Q: What is the target, and how does the starting design sit on it?

The target is a DNA-binding MarR family transcriptional regulator from Actinomycetes: MRFKVKGLGVDSVENELEMWLAQMDPVDAEVEAARQRIGRLARQFNRVLERAANENGLSLADWEALSVIERAGGPCRPSLLMDQLGLTSGTVSVRIARLTEAGLVEPVTGADGRSRPVRLTTAGRRRWRRATATRTAIEAELFGALAPAQLTRLNPLLAKLLASFEGEFGVAPRHDRTG

The starting design is a 75-residue minibinder: MSERETLERKIARQAILDLEDEMYEIIDEYARKNPEVAEKMNYHDPEFRQAVIKENPRLLELIERRDYLKRKYFQ

A: Every structure and binding outcome here is computed rather than measured. The binder's first helix lies along an arginine-rich target helix, where its acidic D18, E20, D21, E25 and D28 form salt bridges among the target's R125, R126, R129 and R130. The binder's R13, L17 and Y24 pack alongside. Its second helix reaches the target's R119, and the following loop meets the target from E70 to G73.

Q: The first step is D18N with D28I. The binder's D18 pairs with the target's R130, while D28 pairs with R125 and hydrogen-bonds to T122. Do these changes give better affinity than the starting design has?

A: No, far poorer predicted affinity. The variant has no reliable placement on the target. Both changes remove a negative charge facing an arginine, which probably explains the loss, though their effects cannot be separated.

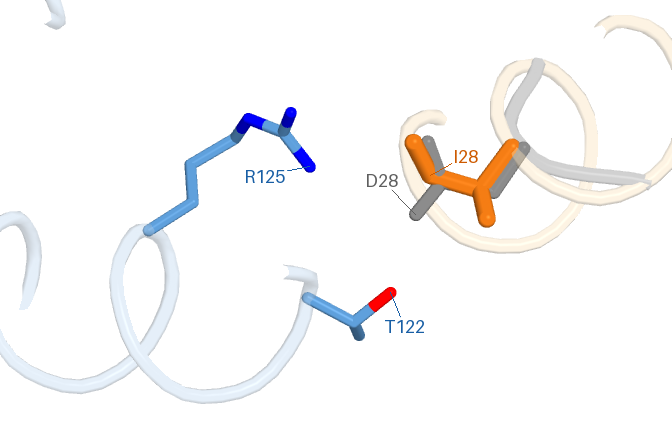
D28I overlaid on the earlier pose near T122 and R125, with the old side chain gray, the new one orange and target residues blue. These views use one predicted model apiece and draw its polar contacts as dashes; a bond that most other predictions lack is treated as absent in the text.

Q: The binder's S2 grazes the target's E141 and G144, and E3, at the start of the first helix, has no lasting contact. Is S2A with E3R a stronger binder, a weaker binder or no change?

A: No change is predicted, so the starting design stays. A2 brushes the target's G144, and R3 brushes several residues from A140 to L151. Such glancing contacts seem to add little.

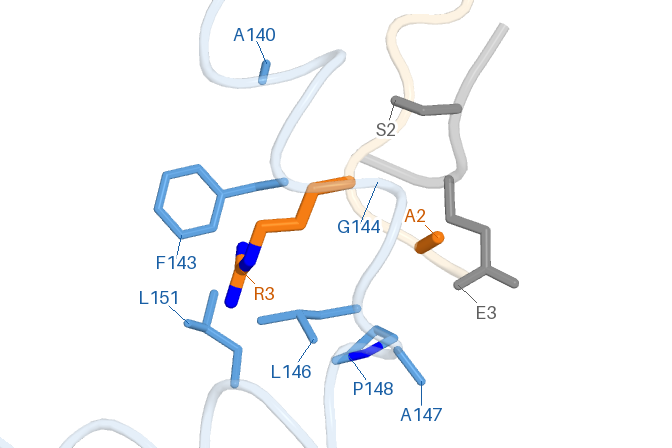
S2A and E3R near the target's A140, F143, G144, L146 and L151.

Q: The binder's E25 forms a salt bridge with the target's R126, and the backbone of A38, in the second helix, hydrogen-bonds to R119. Would E25P with A38T strengthen the grip?

A: No, predicted binding stays roughly where it was, and neither change is kept. Neither new residue holds a contact, and the binder's Y43 leaves the target's R125 and gains packing against G74. The E25 salt bridge therefore looks dispensable.

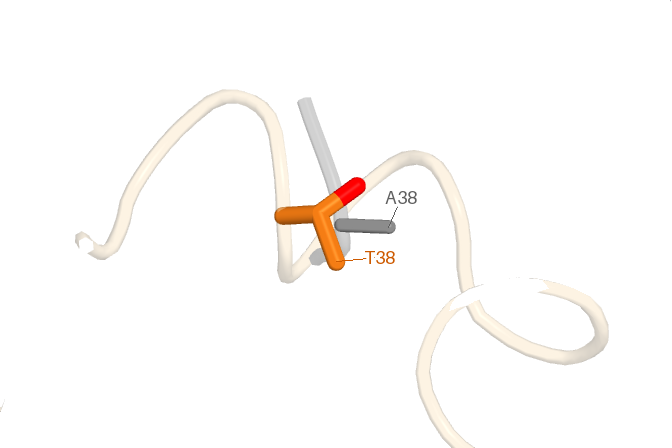
A38T, with the old binder overlaid on the new pose and no target residue close enough to draw.

Q: Next, A38Y alters that same position by the target's R119. It comes with N42S in the binder's loop, where N42 hydrogen-bonds to the target's A72 backbone and rests on G73. Does this weaken or strengthen the association?

A: It strengthens the predicted association and becomes the best design so far. Y38 lies against the target's G74 and P75, while S42 preserves the asparagine's contacts. The binder's Y43 gains a hydrogen bond to the target's E70, although H44 loses one to R71. A glycine-proline loop offers a plausible shelf for an aromatic ring, but the gain belongs to the pair.

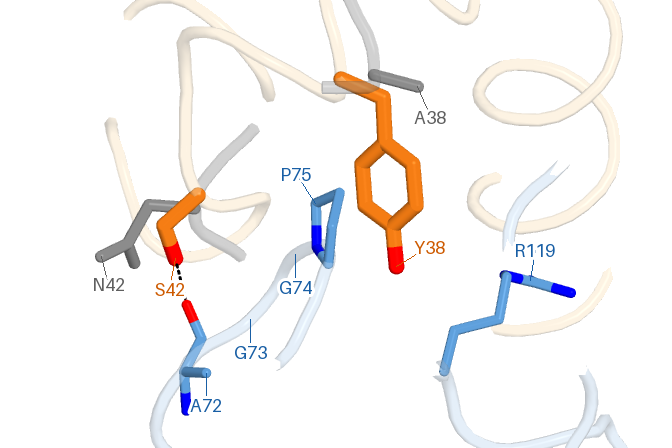
A38Y and N42S by the target's A72 to P75 and R119, with the old binder overlaid on the new pose.

Q: In the first helix, D18 pairs with the target's R130, and D21 with R126 and R130. Does D18P with D21G give better affinity than the best design so far?

A: No, the expected affinity is far poorer, with no dependable bound arrangement. Both acids are gone, and proline and glycine tend to destabilize helices, so charge and shape may both suffer.

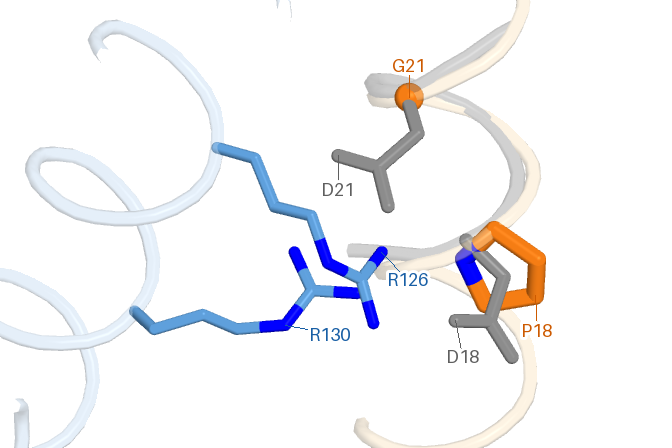
D18P and D21G overlaid on the earlier pose beside the target's R126 and R130.

Q: The binder's E39, in the second helix, only skims the target's P75 and T109. Its loop residue Y43 hydrogen-bonds to the target's E70, R125 and G73 backbone. Where does E39L with Y43I belong: stronger, weaker or no change?

A: It is a stronger binder in the prediction, and both changes carry forward. L39 packs against the target's A111. I43 gives up the tyrosine's side-chain bonds but keeps the backbone bond to G73. The binder's Y38 adds a hydrogen bond to the target's G74 backbone and packing against V108, while S42 loses its bond to A72. Better nonpolar packing against these loops may outweigh the lost bonds.

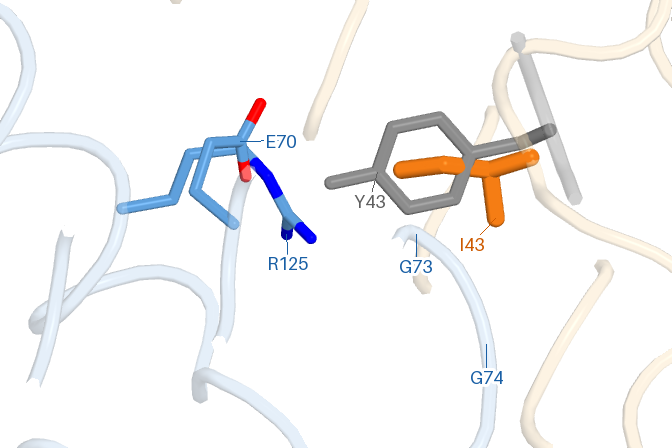
Y43I beside the target's E70, G73, G74 and R125.

Q: In the first helix, T6 has no stable contact and A31 scarcely reaches the target's R119. Would T6K with A31Y tighten the grip?

A: No, modelled binding stays about level, so the pair is dropped. K6 forms a salt bridge with the target's E141, and Y31 rests on R119 while hydrogen-bonding to the side chain and backbone of T109. The contacts do not explain why these additions bring no gain.

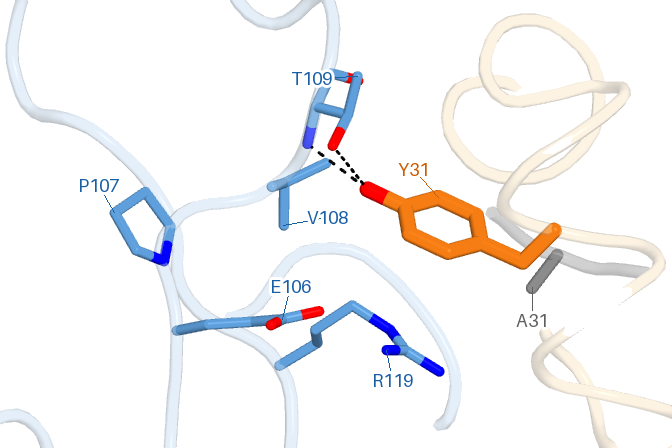
A31Y with the target's E106 to T109 and R119.

Q: Suppose A31Y, at that light contact with the target's R119, comes instead with Q50M. Q50 sits in the binder's third helix without a target partner. Is the association weakened or strengthened?

A: Weakened, by the prediction, and the variant is set aside. Y31 still lies on the target's R119 but makes no hydrogen bonds to T109, and M50 finds no partner. The contacts give no clear reason for the decline.

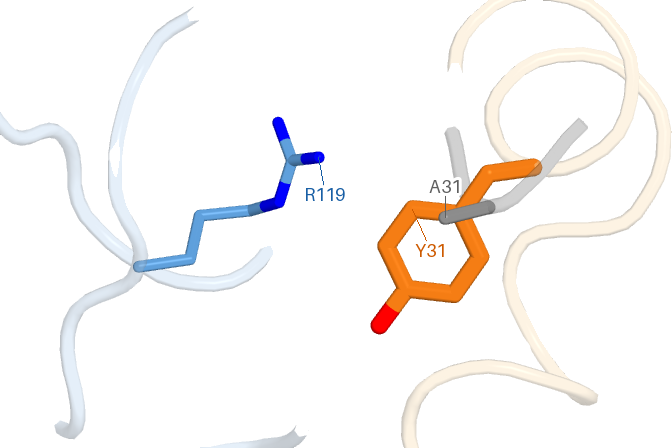
A31Y beside the target's R119.

Q: Now A31Y is paired with F48Y. A31 still only grazes the target's R119, and F48, in the third helix, has no persistent contact. Does this improve affinity over the best design so far?

A: Yes, predicted affinity is far better, and both changes are kept. Y31 packs against the target's R119 and hydrogen-bonds to the side chain and backbone of T109. The binder's P35 also settles on T109, and its R32 no longer sits close to the like-charged R119. Y48 makes no lasting target contact. Since Y31 makes the same bonds alongside T6K without a gain, it cannot take sole credit. Y48 might help indirectly, through the binder's own fold.

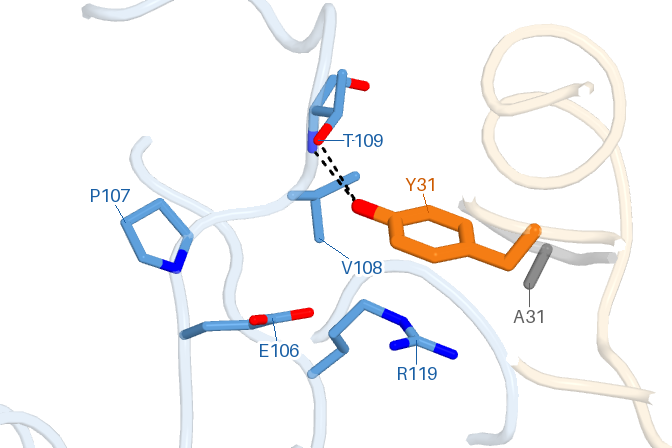
A31Y among the target's E106, P107, V108, T109 and R119.

Q: The binder's R32 now just brushes the target's T122, and D45, in its loop, has no regular partner. Which bin fits R32H with D45S: stronger, weaker or no change?

A: No change in computed binding, so neither is adopted. H32 skims the target's E106, and S45 stays unengaged. The binder's S42 loses its contact with the target's G73 and a regained bond to A72, which suggests these matter little.

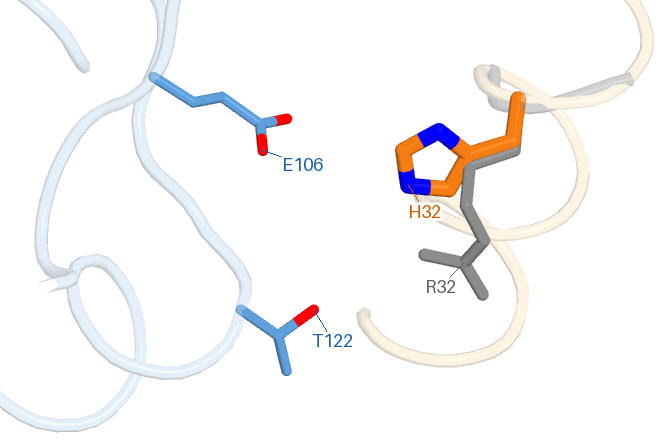
R32H near the target's E106 and T122.

Q: The binder's D21 bridges the target's R126, R129 and R130. Its Y38 covers the target's G73 to P75, V108 and R119, and hydrogen-bonds to G74. Would D21V with Y38N strengthen the grip?

A: No, it greatly weakens the predicted grip, and no convincing complex emerges. Valine cannot pair with the arginines, and asparagine lacks the ring's broad surface. Either loss could be responsible.

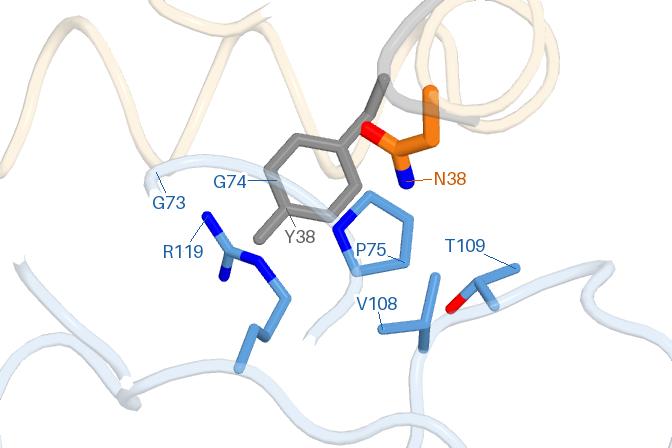
Y38N overlaid on the earlier pose by the target's G73 to P75, V108, T109 and R119.

Q: In the first helix, I16 lightly touches the target's R129, while D28 bridges R119 and R125 and hydrogen-bonds to T122. Does I16V with D28A weaken or strengthen the association?

A: It weakens the modelled association sharply, leaving the binder's position uncertain. I16V is a small trim at a marginal contact, so losing the aspartate between two arginines is the likelier cause.

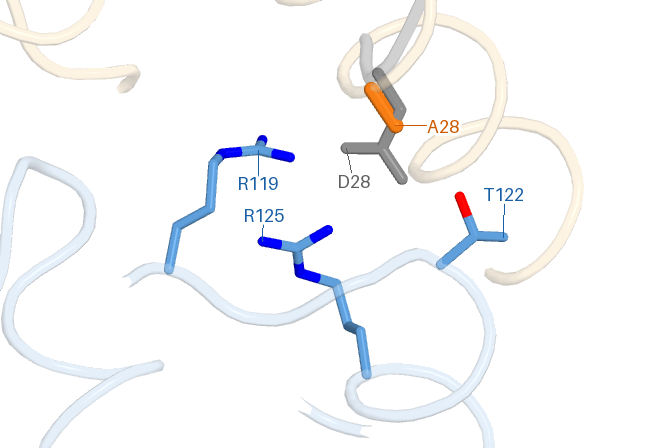
D28A overlaid on the earlier pose near the target's R119, T122 and R125.

Q: The binder's D18 still pairs with the target's R130, while E25 now only grazes T122. Does D18W with E25Y give better affinity than the best design so far?

A: No, poorer predicted affinity, although the binder still docks. W18 merely brushes the target's R130, and Y25 holds no contact. Because E25 looked dispensable earlier, the missing D18 salt bridge is the more plausible cost, and aromatic bulk does not appear to replace it.

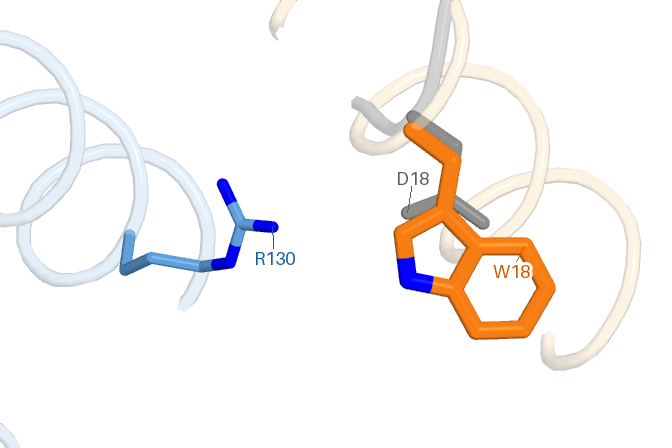
D18W beside the target's R130.

Q: The binder's L17 nestles against the target's R129, R130 and A133, and P35, in the second helix, rests on T109. Is L17F with P35F stronger, weaker or unchanged?

A: A much weaker binder is predicted. F17 keeps the target's R129 and R130 but loses A133, while F35 touches V108 and T109. The binder's D18 and D21 both lose their salt bridges to R130, and Y31 loses its bond to the T109 backbone. The larger rings may push neighboring polar contacts out of position.

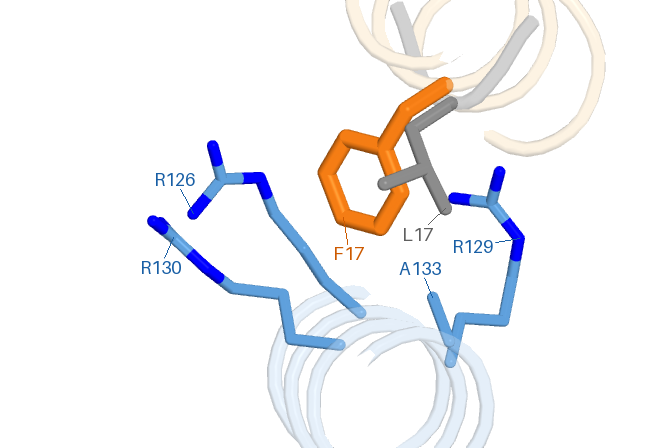
L17F with the target's R126, R129, R130 and A133.

Q: The binder's Y31 bonds to the target's T109 and lies on R119, while S42 contacts A72 and G73. Would Y31Q with S42M improve the grip?

A: No, the computed grip is far weaker. Q31 hydrogen-bonds to the target's R119 but loses T109, and M42 only skims G73 and G74. The binder's Y38 and H44 also lose hydrogen bonds to the target's backbone. Glutamine probably cannot match tyrosine's reach, and methionine may fit the loop poorly.

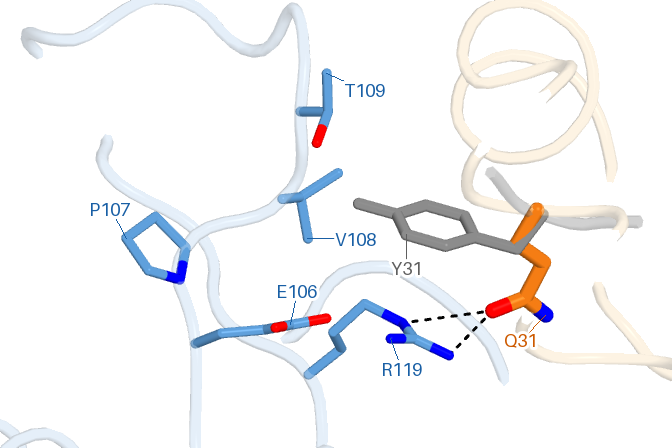
Y31Q near the target's E106 to T109 and R119.

Q: The binder's D28 engages the target's R119, T122 and R125, and L39 packs against G110 and A111. Does D28K with L39K weaken or strengthen the association?

A: It weakens it severely in the prediction, with no trustworthy docking. K28 would put a positive charge between two arginines, and K39 would bring charge to a nonpolar contact. Both may contribute.

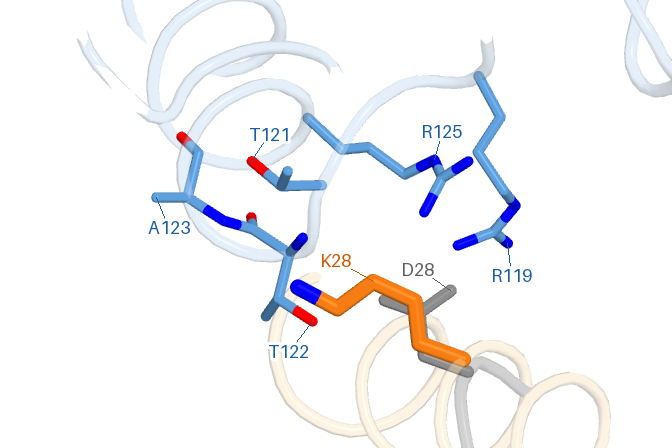
D28K overlaid on the earlier pose by the target's R119, T121 to A123 and R125.

Q: L17R alters the binder's contact with the target's R129, R130 and A133, and Y31F alters the residue that meets T109 and R119. Does this pair improve affinity?

A: No, expected affinity is far poorer, and the binder finds no well-defined position. R17 would probably be repelled by the target's arginines, while F31 lacks the hydroxyl needed to bond with T109.

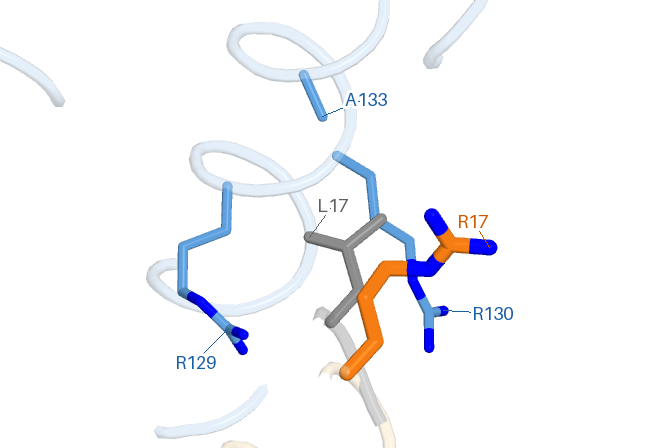
L17R beside the target's R129, R130 and A133.

Q: Which design is best overall?

A: It is the one carrying A31Y, A38Y, E39L, N42S, Y43I and F48Y. It is predicted to bind far better than the start, with a confidently modelled interface.

Its sequence is: MSERETLERKIARQAILDLEDEMYEIIDEYYRKNPEVYLKMSIHDPEYRQAVIKENPRLLELIERRDYLKRKYFQ

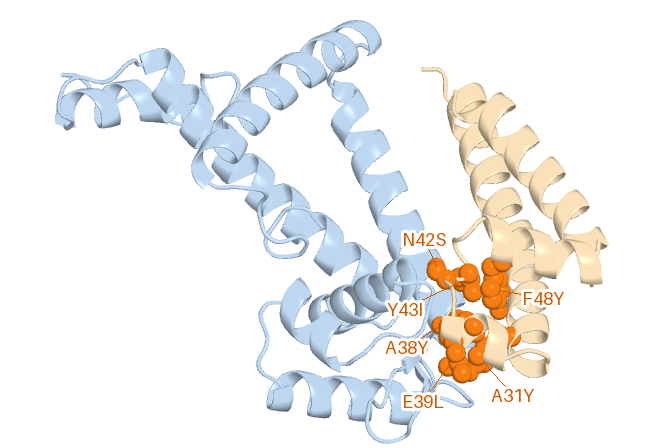
The whole final complex, with the target pale blue, the binder pale orange and side chains that differ from the start as orange spheres.

Q: What does this target want from a binder?

A: The predictions favor an acidic helix facing the target's arginines. On the binder, that means D18 for R130, D21 for R126, R129 and R130, and D28 for R119 and R125. Leucine suits binder position 17, with E20 and Y24 supporting it at R129, though no step tests those two.

Against the target's loops, the predictions favor tyrosines that both pack and hydrogen-bond: the binder's Y31 at T109 and R119, and Y38 at G74 and P75. Around them sit the binder's nonpolar P35, L39 and I43 and its small S42. Y48 accompanies the largest gain without a steady target contact.

They disfavor removing or reversing the central acids, putting proline or glycine in their place, adding bulk at binder positions 17 and 35 or positive charge at 17, and replacing the tyrosines at 31 and 38. Every step changes two residues, so each single-position preference remains an inference.